# A computational note on a binder for a ParB/Sulfiredoxin domain-containing protein

The target is a ParB/Sulfiredoxin domain-containing protein from *Halococcus*. The chosen site is a chemical patchwork: acidic side chains crowd much of it, basic ones sit among them, and only small patches are greasy. A binder must therefore place each charge opposite its complement, keep like charges apart, and still find some surface to pack against. Every structure and every outcome below was computed, not measured in a laboratory.

Target sequence: MLFNDRIKDDETVESISREEMLRHWLEKEVHENDGDDLAVDAIEDEDRLLDELIDRKPIAESIFADSDLRWHHLDLQEDELEALHTIKGESGEDWRAITEENTIASIADHIHEADDLAELDTPKDLEQVVDFASKFPDDIEMEELIAVEETDEDAYLADGNHRAVAIALHRRDGGDYPEQEAYVGASADQLGS

Starting binder, a 63-residue minibinder: PPFRFDERRYGDGIRAAERAFRRYLRERGIYYDSDDYRSAYYRRKFEEFLREQGLERYLSEVR

The two are predicted to dock like this:
Amino acid sequence: MLFNDRIKDDETVESISREEMLRHWLEKEVHENDGDDLAVDAIEDEDRLLDELIDRKPIAESIFADSDLRWHHLDLQEDELEALHTIKGESGEDWRAITEENTIASIADHIHEADDLAELDTPKDLEQVVDFASKFPDDIEMEELIAVEETDEDAYLADGNHRAVAIALHRRDGGDYPEQEAYVGASADQLGS
Amino acid sequence: PPFRFDERRYGDGIRAAERAFRRYLRERGIYYDSDDYRSAYYRRKFEEFLREQGLERYLSEVR
């Protein structure tokens, strides 16, 4: 598991409650959506926090249905970011259209080595990714990424995929790896400990 | 079987249609992140859903 040993061994990793994670994610969604006036701090019921989050990010139902996820706030290491898989959309039309491996590293490699981005045949906005990579870190908000690692599943980015690819591309162009914070939901290591 | 929008279940209007579309996606394991939701790609997929469900009256309201 990508995060298991890191979470166990690194004292800088902060555990956060399920409620805290729901609040952070929902606040992020409200902040990013102009015209959304939900008063998140007025919601005391965790189930209501989840319902509001699902309305905005349906993947949250899948993520929070598994009640054994434990949430953490950490500085994401470069090798961790590179090993994350992308969020899965429609087959043949998501990041896997670039490469079946669909790690942040493999996608960034393909973008970096492409002679023409149009050859990658994806509906993803690769010009935006290249633009972010060239401007990083100037005037770019460093919002926390959201990663999930369920038991026996690949660790993936539930949010922040374009930024993660841009960071990896920035590194390939000779830029420095930034301090990138993340929230990580990881299943308890039931057997690997 | 194919997804069928039902106004009695979801209500009426473009917001209800979009909630139904997001449920349609979830049931198929199709997930988008925040940048996807703001993309022209997402808009096109939602418009396709509206046409498939006979909800063309909402097309002019799509962001």

In the starting model, binder helix 1 placed R22 and R26 near target residues D55 to E61. The following loop laid Y31 on target P58, I59 and I87. Binder D33, S34 and D35 met target D159, N161 and H162, while Y41 and K45 on helix 3 faced target E90 and E93. Each round below was compared with the reference, the best design up to that point.

## Helix 1 and the entry to helix 2

In round one, R22K/D33M/S34N was predicted to be a large loss for binding, and the reference stayed as it was. Binder R22 had hydrogen-bonded to the backbone of target D55 and R56, D33 to N161, and S34 to E32, K57 and D159. The variant could not be placed reliably on the target, so its new contacts are unknown. Methionine cannot replace the hydrogen bonds of D33's side chain, which may have mattered.

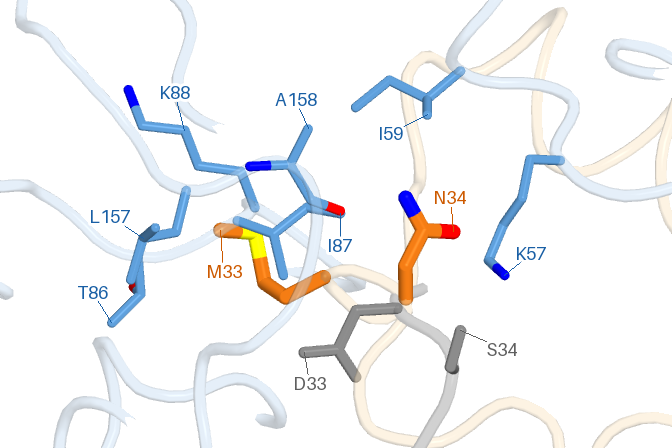
Close-up of D33M and S34N laid onto the earlier design's pose, with the old side chains gray, the new ones orange and target residues, including K57, I59 and I87, blue. Only one of the repeated predictions is pictured each time, with dashes for its possible hydrogen bonds; a bond that most other predictions lack is treated as absent in the text.

In round two, when S34A/D35L/D36Q was introduced into the reference, predicted binding declined sharply, and none of the three was kept. In the reference, binder S34 held its hydrogen bonds, D35 packed against target H162, and D36 formed a salt bridge with target K124. The model gave no trustworthy arrangement for the variant. Uncharged glutamine cannot form the salt bridge to K124, a plausible part of the loss.

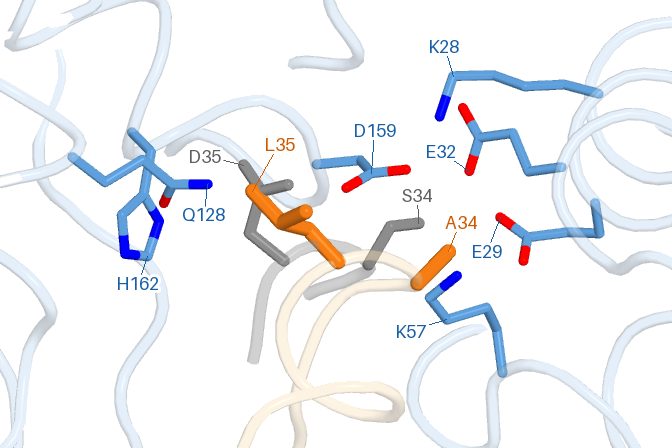
Close-up of S34A and D35L laid onto the earlier design's pose, with target residues including E32, K57, D159 and H162.

In round three, where R22K/G29R/Y37D was made, the binder's predicted affinity climbed, and all three replacements entered the reference. K22 kept a hydrogen bond to the backbone of target R56 and packed on P58, though it lay close to the like-charged K57. R29, where glycine had made only slight contact, found no lasting partner. Y37 had packed on target K57; D37 formed a salt bridge with it, despite having E29 nearby. That new charge pairing may have helped, but the round does not isolate it.

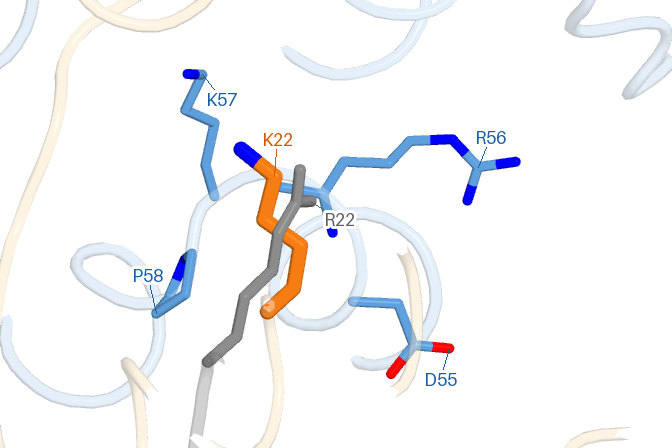
Close-up of R22K, with target residues D55, R56, K57 and P58.

## R26, the connecting loop and the charged face of helix 2

In round four, R26K/Y32V/R38S yielded a binder predicted to grip the target far less firmly than the reference, which was retained. Binder R26 had packed on target I54, P58 and E61 and formed a salt bridge with E61. Y32 had contributed a hydrogen bond from its backbone to K57, and R38 a salt bridge with E32. No dependable pose emerged for the variant. Serine at 38 has no charge to offer E32, which may have contributed.

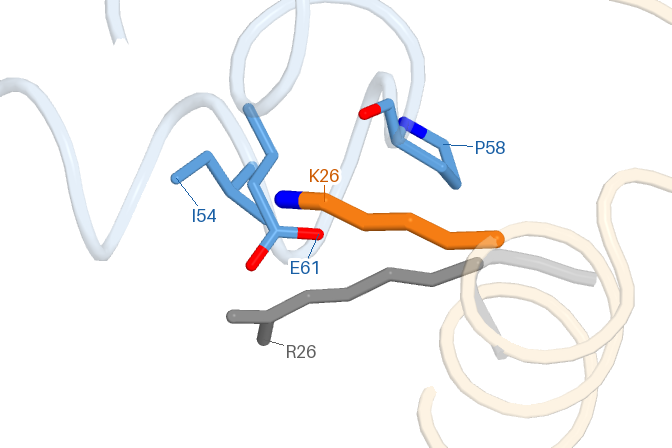
Close-up of R26K laid onto the earlier design's pose, with target residues I54, P58 and E61.

In round five, once the K22Q/Y31V/D37S variant was considered, binding was expected to decrease greatly relative to the reference, so nothing changed. K22 had reached the backbone of target R56, Y31 had packed on P58, I59 and I87, and D37 had paired with K57. The position of the variant on the target was too uncertain to read. Valine offers less surface than tyrosine and no aromatic ring, which may have weakened the greasy contact.

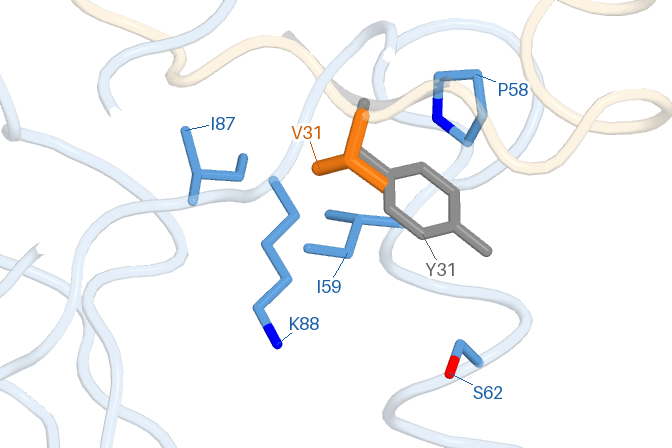
Close-up of Y31V laid onto the earlier design's pose, with target residues including P58, I59, I87 and K88.

## Position 22, the K57 contact and helix 3

In round six, checked in silico, K22R/Y32H/A40P looked like a wash, and the reference was left alone. R22 lost the hydrogen bond to target R56 and sat near that residue's like charge. H32 packed on target K57 in place of the earlier backbone hydrogen bond, and P40 packed on D125, where alanine had held no lasting contact. Elsewhere, binder R26 gained a salt bridge with D51 and R29 one with E61, while R15 lost its contacts with G35. These gains and losses may have offset one another.

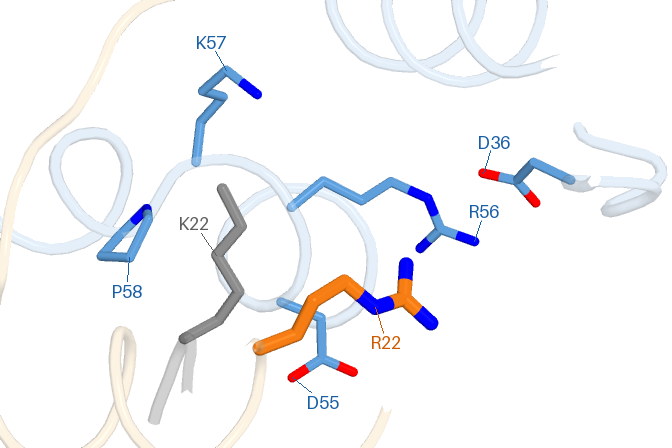
Close-up of K22R, with target residues D36, D55, R56, K57 and P58.

In round seven, E7R/K22R/Y41F was predicted to be a large loss for binding and was not carried forward. Residue 7 had no lasting target contact before or after. R22 made only glancing contact with target D55, R56 and P58. Y41 had hydrogen-bonded to target E93 and packed on E93 and P123; F41 kept only the packing on P123. Phenylalanine lacks the hydroxyl for that hydrogen bond, a possible contributor, although the contacts alone hardly account for so large a drop.

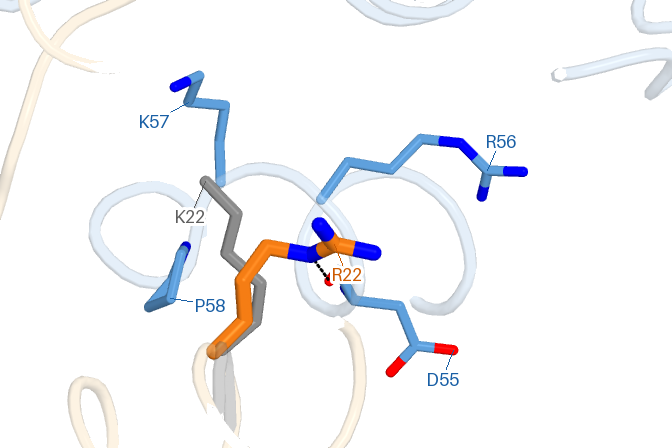
Close-up of K22R, with target residues D55, R56, K57 and P58.

In round eight, when S34I/D35S/Y41R was introduced into the reference, predicted binding declined sharply; the reference stood. Binder S34 had hydrogen-bonded to target E29, E32 and D159, D35 to the backbone of H162, and Y41 to E93. The variant's placement could not be trusted. Isoleucine's side chain cannot form hydrogen bonds, so the polar contacts at 34 may have been missed.

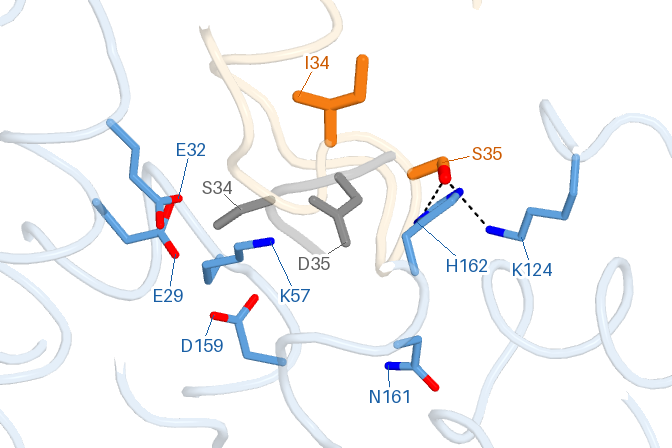
Close-up of S34I and D35S, with target residues including E32, D159, N161 and H162.

## The loop and its junction with helix 2

In round nine, where Y10F/D12E/Y32H was made, the binder's predicted affinity climbed, and all three replacements joined the reference. Residues 10 and 12 had no lasting target contact before or after. H32 exchanged a backbone hydrogen bond to target K57 for packing on it. The whole pose shifted: binder R26 gained a hydrogen bond to the backbone of D51, a salt bridge with D51 and packing on D55, while K22 lost its hydrogen bond to R56. The better charge match at R26 may explain the gain, but which replacement prompted it is unresolved.

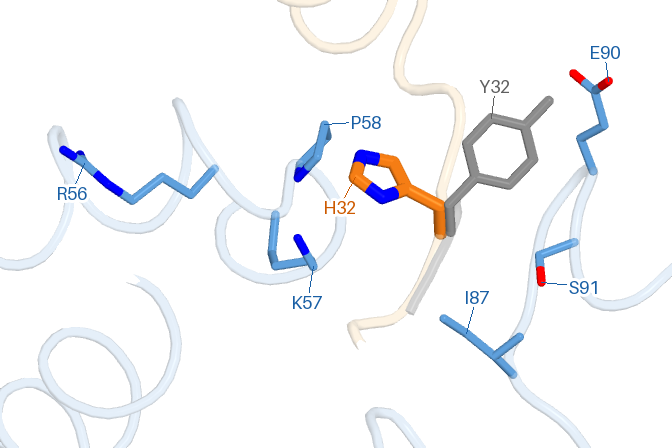
Close-up of Y32H, with target residues including R56, K57, P58 and E90.

In round ten, K22N/D33E/R44Q yielded a binder predicted to grip the target far less firmly than the reference, which was kept. K22 now only grazed target N33. D33 hydrogen-bonded to N161 and to the backbone of G160 and N161, although the like-charged D159 was close, and R44 hydrogen-bonded to the backbone of P123. The model could not settle the variant on the site. Glutamate keeps the charge of D33 but is longer, and may have fitted poorly.

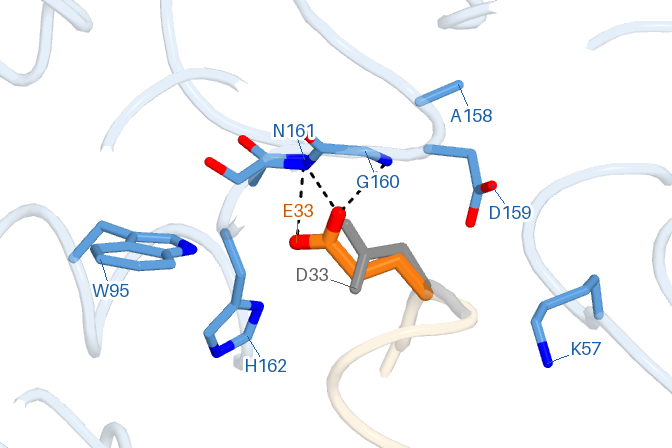
Close-up of D33E, with target residues including D159, G160, N161 and H162.

In round eleven, once the R29N/S34R/D35T variant was considered, binding was expected to decrease greatly relative to the reference, and the replacements were dropped. R29 had been paired with target E61. S34 had hydrogen-bonded to K28 and D159, and D35 had formed a salt bridge with R163 alongside hydrogen bonds to the backbone of N161, H162 and R163. Nothing reliable can be said of the new contacts. Threonine has no charge with which to pair R163, a likely weakness.

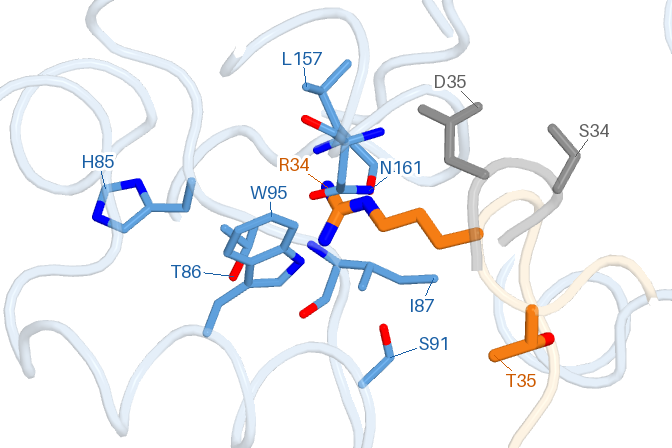
Close-up of S34R and D35T laid onto the earlier design's pose, with target residues including I87, S91 and N161.

## The acidic patch, Y31 and the far end of helix 3

In round twelve, checked in silico, R26H/D35Q/Y41A looked like a severe downgrade, and the reference held. Here the new contacts could be read. R26 had bridged target D51 and D55; H26 instead packed on P58 and hydrogen-bonded to E61. Q35 lost the salt bridge with R163 and turned to Q128 and H162. Y41 had hydrogen-bonded to D94 and packed on D94, P123 and K124, whereas A41 held nothing. The lost charge pairs probably contributed, but the three effects cannot be separated.

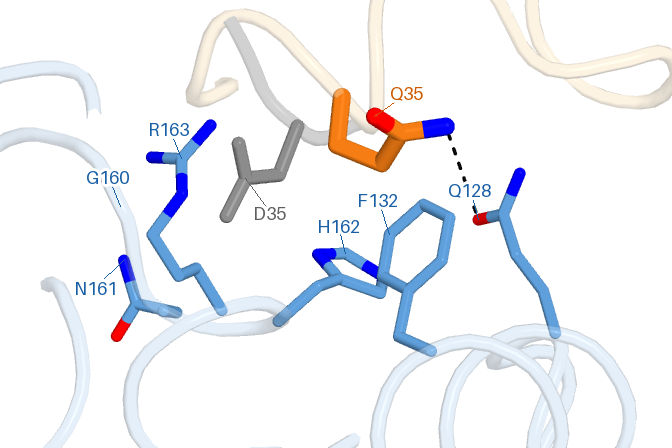
Close-up of D35Q, with target residues including Q128, N161, H162 and R163.

In round thirteen, R29Y/I30E/Y31S was predicted to be a large loss for binding, leaving the reference in place. R29 had paired with target E61, I30 had packed on E90, and Y31 had packed on P58, I59, K88 and G89, with its backbone hydrogen-bonded to that of S91. The variant had no clear resting place in the model. Glutamate at 30 would put a negative charge near E90, which may have been unfavorable.

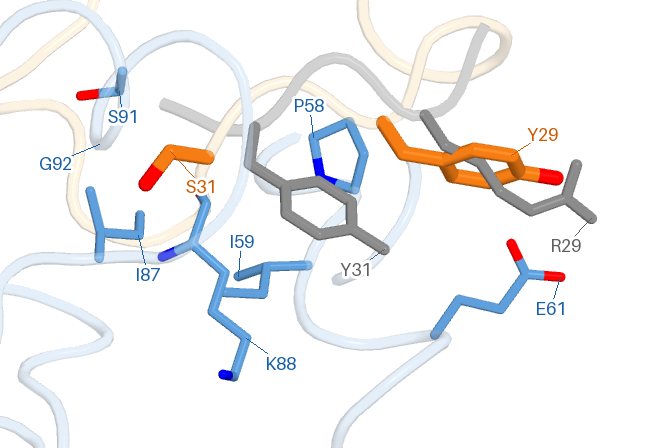
Close-up of Y31S and R29Y laid onto the earlier design's pose, with target residues including P58, I59, E61 and S91.

In round fourteen, when R26K/D33A/K45R was introduced into the reference, predicted binding declined sharply, and no replacement was retained. R26 had engaged target D51 and D55, D33 had engaged N161, and K45 had paired with E90 and D94. The variant's pose was not dependable. Lysine and arginine both preserve positive charge, so the loss of D33's hydrogen-bonding side chain is one plausible cause.

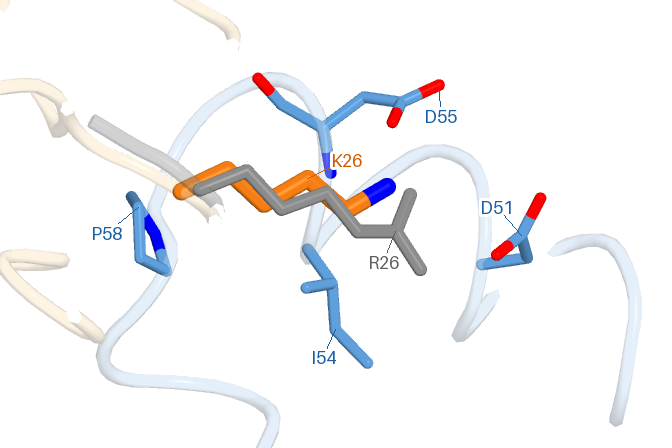
Close-up of R26K laid onto the earlier design's pose, with target residues D51, I54, D55 and P58.

In round fifteen, where I30S/D33A/Y41G was made, the binder's predicted affinity slipped badly, and the reference was unchanged. I30 had packed on target E90, D33 had hydrogen-bonded to N161, and Y41 had covered D94, P123 and K124. The model again left the variant's contacts unresolved. Glycine has no side chain to cover that surface, which may have added to the loss.

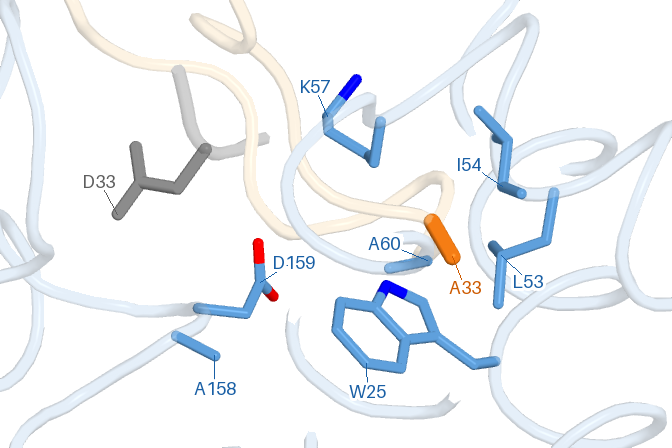
Close-up of D33A laid onto the earlier design's pose, with target residues including K57, A158 and D159.

## What this target wants from a binder

The best design overall was the one from round nine, predicted to bind far better than the start. It carries R22K, G29R and Y37D from round three, plus Y10F, D12E and Y32H.

Final binder: PPFRFDERRFGEGIRAAERAFKRYLRERRIYHDSDDDRSAYYRRKFEEFLREQGLERYLSEVR

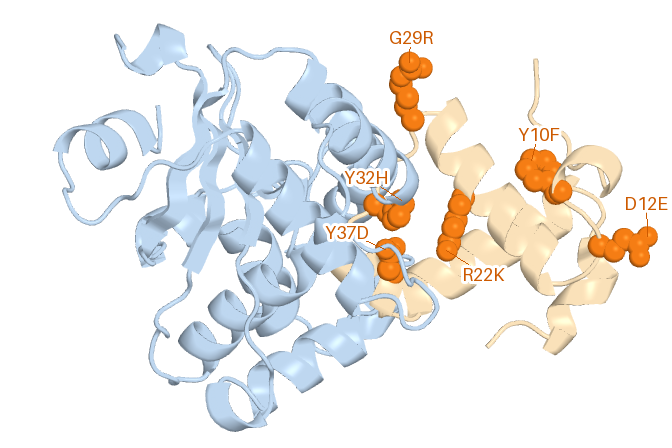
The whole final complex, with the target pale blue, the binder pale orange and the side chains that differ from the start shown as orange spheres.

The predictions favor a binder that matches the site's charges residue by residue. The clearest stretch is binder 33 to 35. Aspartate at 33 serves target N161, and methionine, glutamate and alanine there all appeared in losing rounds. Small, polar serine at 34 serves D159, and asparagine, alanine, isoleucine and arginine fared no better. Aspartate at 35 pairs with R163, and every uncharged substitute tried coincided with a large loss. Acids at 36 and 37 suit target K124 and K57.

Positive side chains are favored where the target is acidic: arginine at 26 for D51 and D55, arginine at 29 for E61, arginine at 38 for E32, and lysine at 45 for E90 and D94. Even lysine at 26 appeared only in losing rounds. Tyrosine is favored at 31, over P58 and I59, and at 41, beside D94 and P123. Histidine at 32 was present in one gain and one neutral round, so it looks acceptable rather than proven. Position 22 is less clear: its exchange between arginine and lysine appeared in rounds of every outcome.

The predictions advise against removing charges that have partners, placing acids near E90, and trimming the two tyrosines. Because replacements always came in threes, these are preferences supported by repetition, not effects isolated one by one.